Antibody Fv design against a Corynebacterium DUF4258 domain-containing protein

The binder covers a patch of strands and loops on the DUF4258 domain-containing protein from Corynebacterium. One strand presents an arginine, a phenylalanine and a proline in a row, while a nearby loop carries acidic and aromatic side chains. All structures and outcomes here come from computational prediction, not measurement.

Target sequence: MTSELVLTAHARRRMRQRGISQNEILQVLRDPETRFPGKSPGTTQYRKKLGNVICVVAVDDEYPWKIVTVFSVEEGF

Starting Fv: VH: EVQLQESGPGLVKPSQSLSLTCTVTGYTITRSAEWNWLRQLPGNKLEWMGYIYSNGETSYNPSLKRRISITRDTSKNQFFLQLNSVTTEDTATYYCARSSPKYGFGMDYWGQGTSVTVSS VL: DIQMTQTTSSLSASLGDRVTISCRASQDVYSFLNWYQQKPDGTVKLLIYYASKLQSGVPSRFSGSGSGTDYSLTISNLDQDDIATYFCQQGFYFPPTFGGGTKLEIK

Predicted starting complex, target first:
């Protein structure tokens, strides 16, 4: 079986804190509403409204997706 | 310099599949970029069709999602468009283009475009 | 989908003139707004990205401005080489969407 996500301990902690599932992360990455360059070079932030807006920061050019962090916002950019 | 060039048949019959190739030189398609297909329909209507991202993941315009497939061959530095079940409404000039995070995902290099007619 | 509107479909001006081409988005696109030049032979070039940043190799007589839903492209000191159709495009929301184009003619 092939995993589509590589999750660091930091990313897993953020998932627990915010109640964000791996399935939600995959929905954001595969069908984002928007994306823009991340704060760190070589990263991109993806967003999709799934209740709150779920935000996923991933390392560019990597597959399986390497997740830097996740968070949520109520609305907006 | 990055260059993109579309190739493929200029005439396709209704209900068949349209297949196009974009050949990329001067940049490796696995580097930080989105590799887009677009088309220009009659009346200057530019439509984004979808992309294959440098990591191999795809994203498609919802209007085409059940008919479109974008794939690549990294060894030839090429990516491909397949559009199934075409009708005369798919007659357009087709472009491939690169976009990257550096330019806010602006499409900074385009192919020359290739005309495709869907006709009996 | 985000509607991008260029209300002026064609524009005629003289060499040396300054022209402004407008573009409106149906909702805020957060300055993820690009401008493209399509020459009569069909070739396309990125002019402006992030609403106001000049792409490498583009003459400084091209400039972009705006925010929110209202954006514009200004071409100063019009040159014969500027005969083209100009498209705005939002790149914030998927799918990326384009305006209908503004054809510039030199009289």
């Amino acid at each position: 079986m092939t995993s589509e996500l590589v999750l660091t301990a930091h990313a897993r902690r953020r998932m627990r804190q915010r109640g964000i599932s791996q399935n939600e992360i995959l929905q954001v990455l595969r069908d984002p509403e928007t994306r823009f360059p991340g704060k760190s070079p070589g990263t991109t932030q993806y967003r999709k409204k799934l209740g709150n807006v779920i935000c996923v920061v991933a390392v560019d050019d990597e597959y399986p997706w390497k997740i830097v962090t996740v968070f949520s916002v109520e609305e907006g950019f | 310099e990055v260059q993109l060039q579309e190739s493929g048949p200029g005439l396709v019959k209704p209900s068949q599949s349209l297949s196009l190739t974009c050949t990329v030189t001067g940049y490796t398609i696995t580097r930080s970029a989105e590799w887009n297909w677009l088309r220009q329909l009659p009346g200057n209507k530019l439509e984004w069709m979808g992309y294959i991202y440098s990591n191999g993941e795809t994203s498609y315009n919802p209007s085409l999602k059940r008919r479109i497939s974008i794939t690549r061959d990294t060894s030839k530095n090429q990516f491909f468009l397949q559009l199934n079940s075409v009708t005369t409404e798919d007659t357009a000039t087709y472009y491939c283009a690169r976009s990257s995070p550096k330019y806010g995902f602006g499409m900074d290099y385009w192919g020359q475009g290739t005309s495709v007619t869907v006709s009996s | 989908d985000i509607q991008m509107t260029q209300t002026t479909s064609s524009l005629s001006a003289s060499l040396g003139d300054r022209v402004t081409i407008s573009c409106r988005a149906s909702q805020d696109v957060y300055s993820f707004l690009n401008w493209y030049q399509q020459k009569p032979d069909g070739t396309v070039k990125l002019l402006i990205y992030y609403a106001s940043k000049l792409q490498s190799g583009v003459p400084s007589r091209f400039s972009g401005s705006g925010s929110g839903t209202d954006y514009s492209l200004t071409i100063s000191n019009l040159d014969q080489d500027d005969i083209a159709t100009y498209f705005c495009q939002q790149g914030f929301y998927f799918p990326p969407t384009f305006g209908g184009g503004t054809k510039l003619e030199i009289k």

Binder residues are marked HC (heavy chain) or LC (light chain), and unmarked residues belong to the target. Numbering is sequential along each chain.

The first variant changes HC Ser32 to Met, HC Ala33 to Leu and HC Tyr53 to Phe. The serine's backbone hydrogen-bonds to Asp61, the alanine grazes Asp61, and the tyrosine hydrogen-bonds to Asp60. Assuming the binder acquires these changes, the complex is predicted to be less stable. No reliable pose emerges to explain why, and the starting Fv remains the working design.

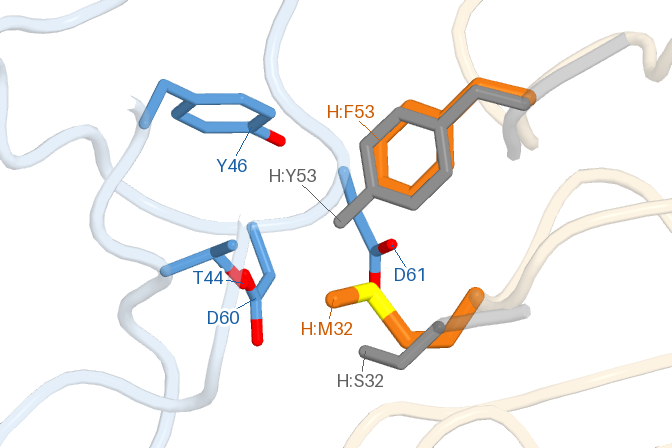
HC Ser32 to Met and HC Tyr53 to Phe are overlaid on the earlier pose near Asp60 and Asp61, with old side chains gray, new ones orange and target residues blue. Each close-up shows one of several predicted models, with close polar atoms joined by dashes; the discussion ignores those that don't recur across predictions.

The next variant changes HC Phe105 to Tyr and LC Gly91 to Thr. The phenylalanine lies against Arg35, Phe36, Pro37 and Thr44, and the glycine's backbone hydrogen-bonds to Arg35. This pair greatly improves predicted affinity and enters the working design. The tyrosine keeps all those contacts except Thr44, the threonine keeps the backbone bond, and HC Tyr53 switches its bond to the Asp61 backbone. Threonine may stiffen its loop, but the contacts do not explain so large a gain.

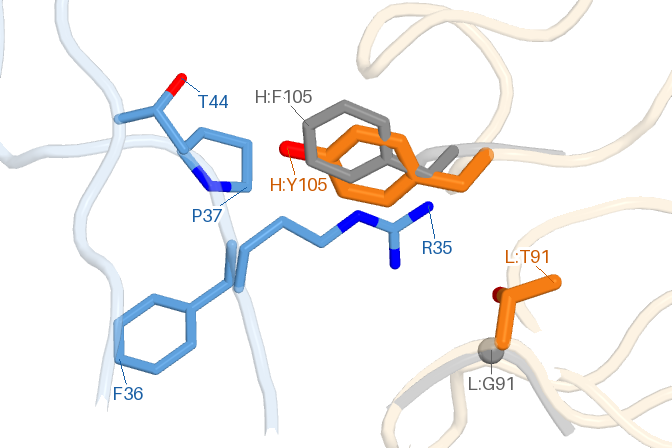
HC Phe105 to Tyr and LC Gly91 to Thr appear with Arg35, Phe36 and Pro37.

HC Tyr105 to Glu comes with LC Phe94 to Gln. The tyrosine covers Arg35 through Pro37, while the phenylalanine covers Pro32 through Arg35 and bonds backbone to backbone with Glu33. Predicted affinity afterward stands far below that of the working design. The pose is uncertain, but losing two rings plausibly strips nonpolar cover from the strand.

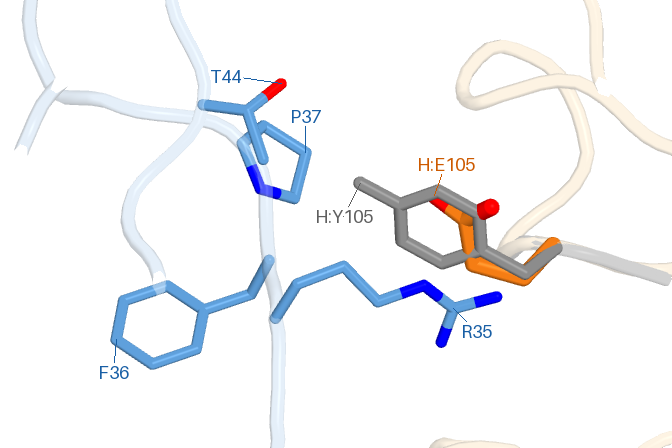
HC Tyr105 to Glu is overlaid on the earlier pose near Arg35 and Pro37.

Another variant changes HC Glu34 to Ser, HC Tyr53 to Phe and LC Tyr30 to Met. The glutamate forms a salt bridge with Arg35, HC Tyr53 meets Asp61 and Trp65, and LC Tyr30 brushes Phe77. As a result of these changes, much predicted affinity is lost. With no dependable pose, the missing salt bridge is only a likely cause.

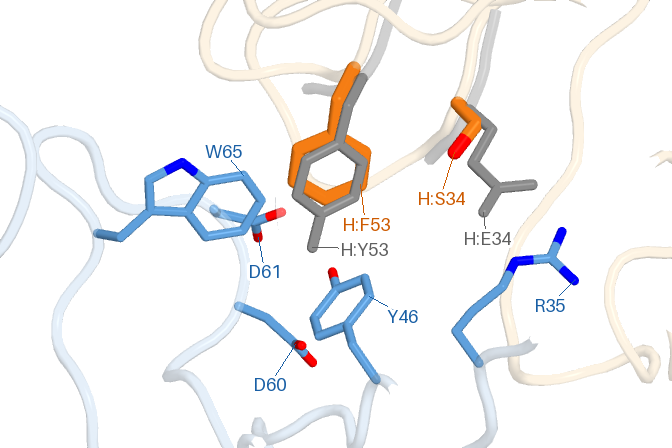
HC Tyr53 to Phe and HC Glu34 to Ser are overlaid on the earlier pose near Arg35 and Asp61.

HC Tyr53 to Ile is paired with HC Asn55 to Tyr. The old tyrosine contacts Asp61 and Trp65, and the asparagine rests on Asp61 and Glu62, bonding to the latter's backbone. With this pair, the complex is expected to be far less stable. The binder cannot be placed reliably; the new shapes may fit the acidic loop poorly.

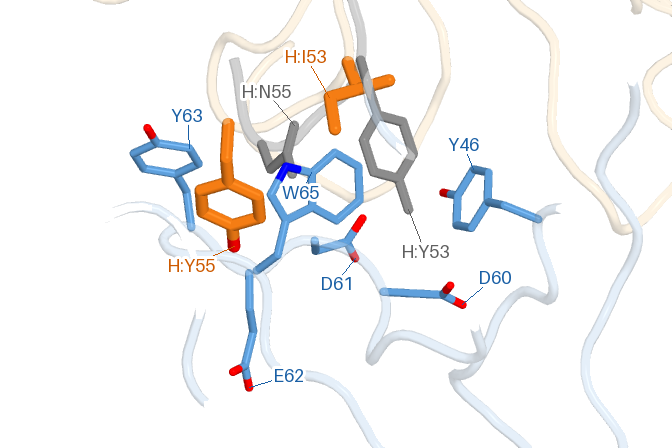
HC Asn55 to Tyr and HC Tyr53 to Ile are overlaid on the earlier pose near Asp61 and Glu62.

Next come HC Asn55 to Asp, LC Phe92 to Trp and LC Tyr93 to His. The asparagine meets Asp61 and Glu62, the phenylalanine touches Thr34, Phe36 and Phe77, and the tyrosine touches Phe77. The set sharply weakens predicted affinity. No trustworthy pose results, though aspartate is probably repelled by the acidic loop.

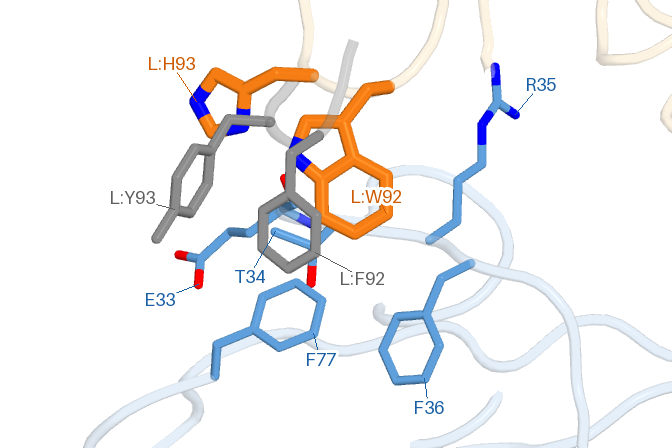
LC Phe92 to Trp and LC Tyr93 to His appear with Thr34, Phe36 and Phe77.

HC Ser32 to Asn, HC Glu57 to Leu and LC Tyr50 to Leu follow. The serine's backbone bonds to Asp61, the glutamate lies on Tyr63 and Trp65 near Glu4, and the tyrosine grazes Pro37. Modelled affinity stands above that of the working design, so all three carry forward. The asparagine adds a hydrogen bond to Asp60, HC Leu57 keeps the aromatic contacts, and LC Leu50 has no steady partner. HC Tyr53 loses its Asp61 bond. The new bond and relief of repulsion from Glu4 may both help.

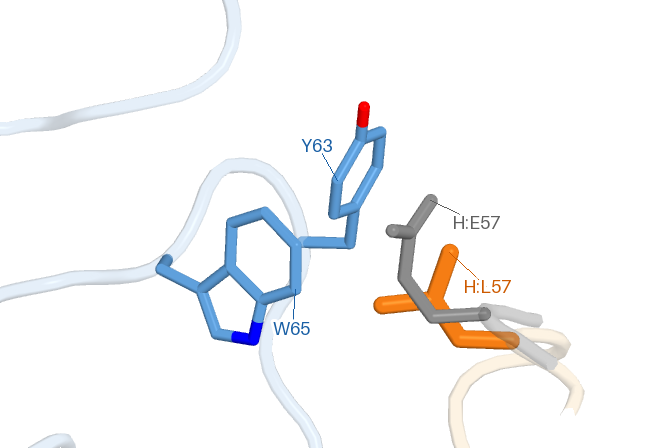
HC Glu57 to Leu appears with Tyr63 and Trp65.

HC Tyr53 to Phe now accompanies LC Pro96 to Ile. The tyrosine only skims Asp60 and Asp61, and the proline makes no consistent contact. Predicted affinity is gained as a result, and both changes are kept. The phenylalanine settles against Asp60 and the isoleucine brushes Arg35. HC Ser54 and HC Asn55 gain bonds to the Asp60 backbone, the latter giving up its Glu62 bond. The tyrosine hydroxyl, no longer bonded to the target, appears dispensable.

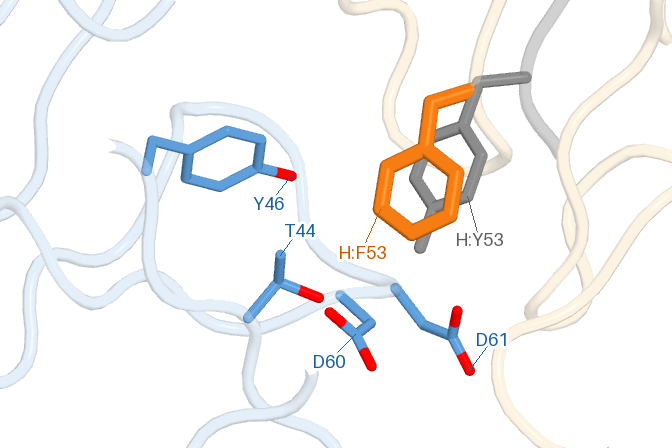
HC Tyr53 to Phe appears with Asp60 and Asp61.

The next variant changes HC Phe53 to Ile, HC Ser54 to Arg and LC Thr91 to Val. The ring touches Asp60, the serine bonds to Asp60 and Asp61, and the threonine's backbone bonds to Arg35. Assuming these changes, the modelled complex is far less stable. Isoleucine and arginine meet Trp65, arginine bonds to the Glu62 backbone, and valine keeps the Arg35 bond. HC Asn32 and HC Asn55 lose their Asp60 bonds, suggesting that a disrupted network there is responsible.

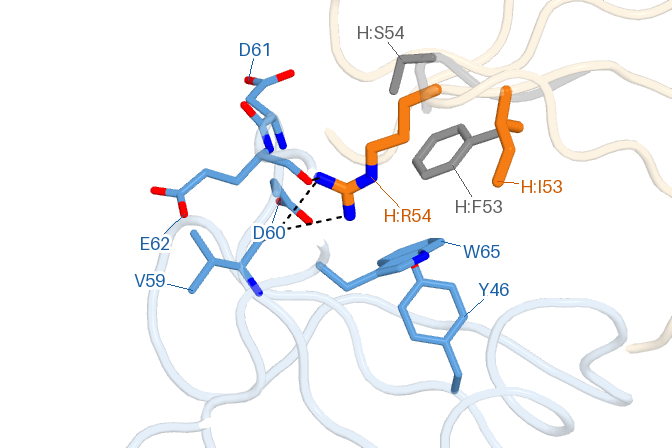
HC Ser54 to Arg and HC Phe53 to Ile appear near Asp60, Glu62 and Trp65, with the old binder overlaid on the new pose.

HC Pro101 to Phe, LC Thr91 to Tyr and LC Ile96 to Gln alter one residue resting on Pro37 and two at Arg35. They greatly weaken computed affinity. The pose is unresolved, but two added rings may crowd the strand.

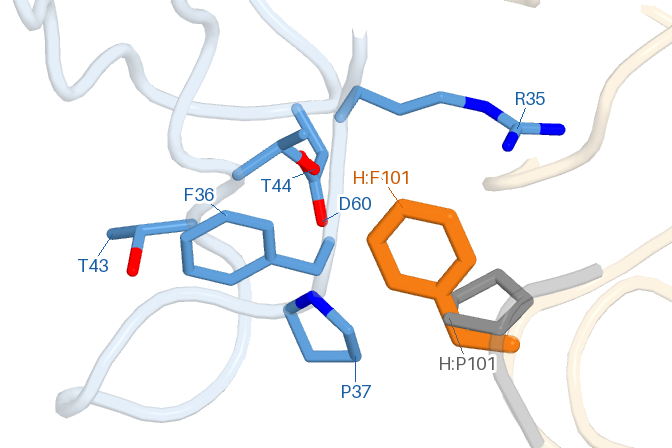
HC Pro101 to Phe is overlaid on the earlier pose near Pro37.

HC Phe53 to Ile, HC Asn55 to Thr and HC Tyr105 to Gln come together. The phenylalanine meets Asp60, the asparagine Val59, Asp60 and Trp65, and the tyrosine Arg35 through Pro37. Expected affinity stands far below that of the working design. No clear pose forms, possibly because loop and strand contacts suffer at once.

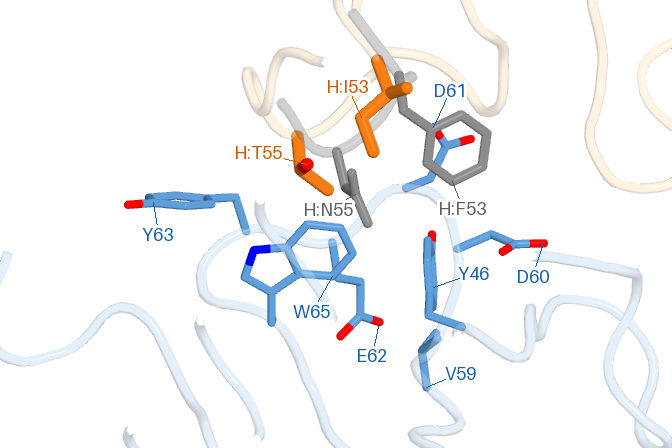
HC Asn55 to Thr and HC Phe53 to Ile appear with Val59, Asp60 and Trp65.

Another variant changes HC Leu57 to Val, LC Leu50 back to Tyr and LC Phe92 to Leu. HC Leu57 touches Leu29, Tyr46 and Trp65, LC Leu50 lacks a steady contact, and the phenylalanine meets Thr34 and Phe36. As a result, predicted affinity is gained, and all three join the working design. Valine sits on Tyr63 and Trp65, tyrosine grazes Pro37, and the new leucine reaches Thr34, Phe36 and Phe77. HC Asn55 shifts back to Asp61 and Glu62. The two smaller side chains may seat better, though neither is tested alone.

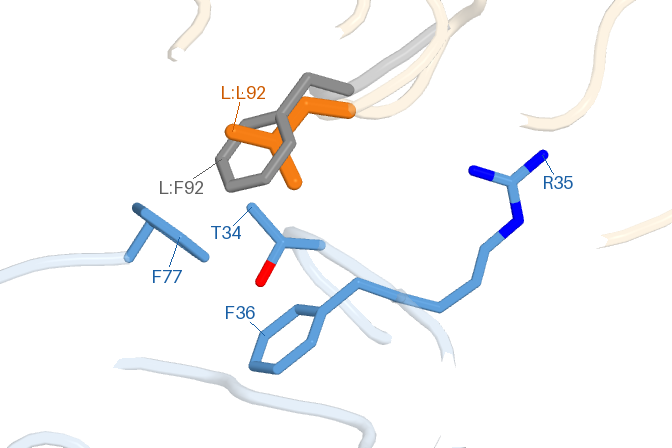
LC Phe92 to Leu appears with Thr34, Phe36 and Phe77.

HC Phe53 to Val and HC Tyr105 to Phe alter the rings on Asp60 and on Arg35 through Pro37, respectively. If the binder acquires both, the complex is predicted to be less stable. Valine has no steady contact, while HC Phe105 keeps the strand contacts and adds Thr44. The lost Asp60 contact is a likely cost, although the missing hydroxyl may matter too.

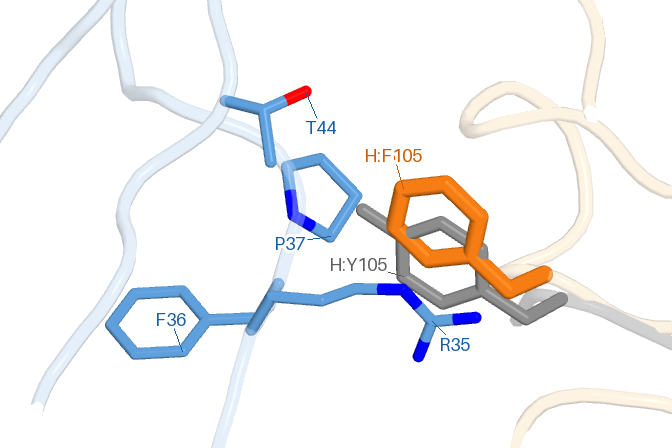
HC Tyr105 to Phe appears with Arg35, Pro37 and Thr44.

LC Phe32 to Trp, LC Tyr93 to His and LC Phe94 to Lys follow. The first old ring touches Phe36, the second Thr34 and Phe77, and the third Pro32 through Arg35. This combination severely weakens predicted affinity. The pose is unreliable; burying a lysine near Arg35 is one plausible penalty.

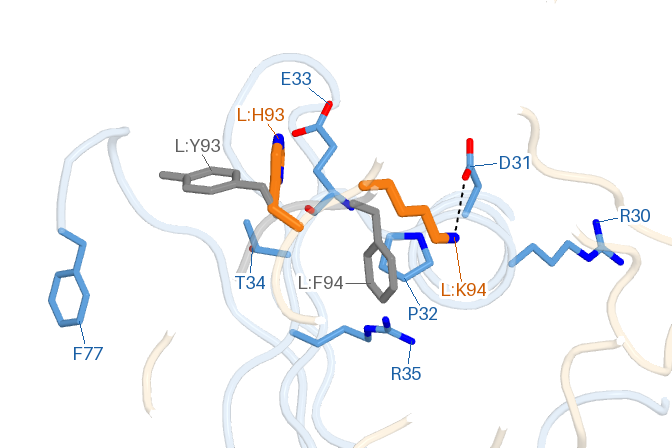
LC Phe94 to Lys and LC Tyr93 to His appear with Thr34, Arg35 and Phe77.

HC Tyr51 to Arg, LC Tyr30 to Gly and LC Thr91 to Ile replace residues that respectively graze Arg35, rest on Phe77 and bond to Arg35. Computed affinity stands far below that of the working design. Arginine finds no steady partner, glycine hardly reaches Phe77, and isoleucine keeps the backbone bond. Neighboring contacts with Pro37, Phe77 and Thr34 disappear, suggesting a generally looser fit.

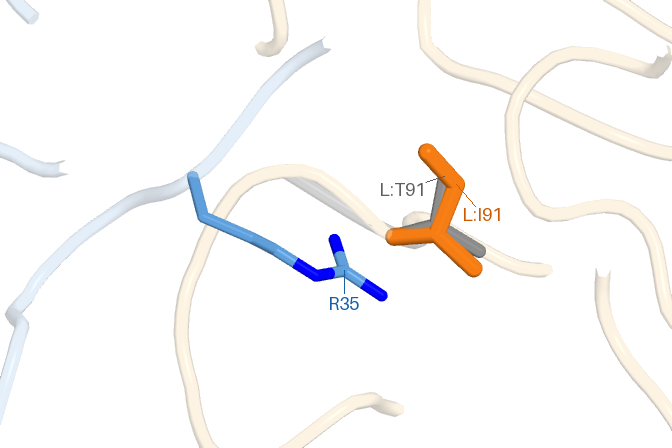
LC Thr91 to Ile appears with Arg35.

HC Phe53 to Leu, HC Ser54 to Tyr and LC Tyr30 to Ala replace partners of Asp60, Asp61 and Phe77, respectively. Much predicted affinity is lost as a result. Leucine makes no stable contact, the new tyrosine meets Asp61 and Glu62, and alanine still touches Phe77. HC Asn32 and HC Asn55 each lose a hydrogen bond, so a poorer fit to the acidic loop probably contributes.

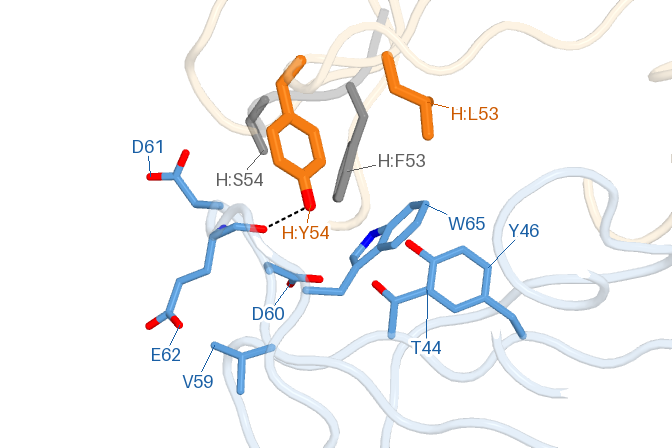
HC Ser54 to Tyr and HC Phe53 to Leu appear with Asp60, Asp61 and Glu62.

The best design carries HC Asn32, HC Phe53, HC Val57, HC Tyr105, LC Thr91, LC Leu92 and LC Ile96. Its interface is confidently modelled, and its predicted affinity is far above that of the start.

Final Fv: VH: EVQLQESGPGLVKPSQSLSLTCTVTGYTITRNAEWNWLRQLPGNKLEWMGYIFSNGVTSYNPSLKRRISITRDTSKNQFFLQLNSVTTEDTATYYCARSSPKYGYGMDYWGQGTSVTVSS VL: DIQMTQTTSSLSASLGDRVTISCRASQDVYSFLNWYQQKPDGTVKLLIYYASKLQSGVPSRFSGSGSGTDYSLTISNLDQDDIATYFCQQTLYFPITFGGGTKLEIK

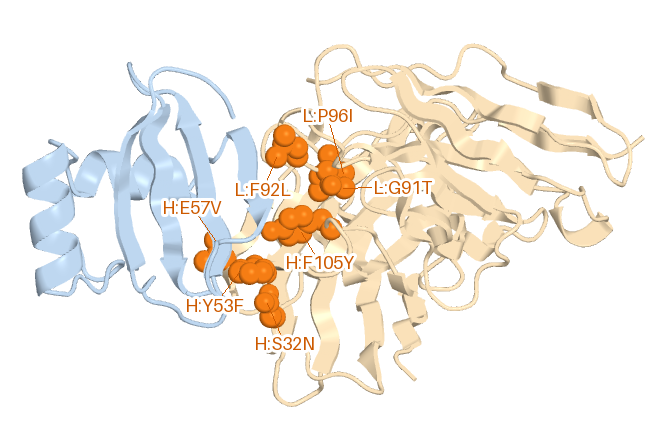
The final complex shows the target in pale blue, the binder in pale orange and changed side chains as orange spheres.

Along the target's strand, the predictions favor an acid at HC position 34 for Arg35, with rings at HC position 105 and LC position 94. Threonine suits LC position 91, leucine suits LC position 92, and LC Tyr30 and LC Tyr93 cover Phe77. At the acidic loop, they favor small, neutral hydrogen-bonding residues at HC positions 32, 54 and 55, phenylalanine at HC position 53, and a compact nonpolar residue at HC position 57.

They disfavor aliphatic residues at HC position 53, bulk at HC positions 54 and 55, acids facing the loop, and polar replacements for the rings on the strand. Every variant combines changes, so each single-position preference remains an inference.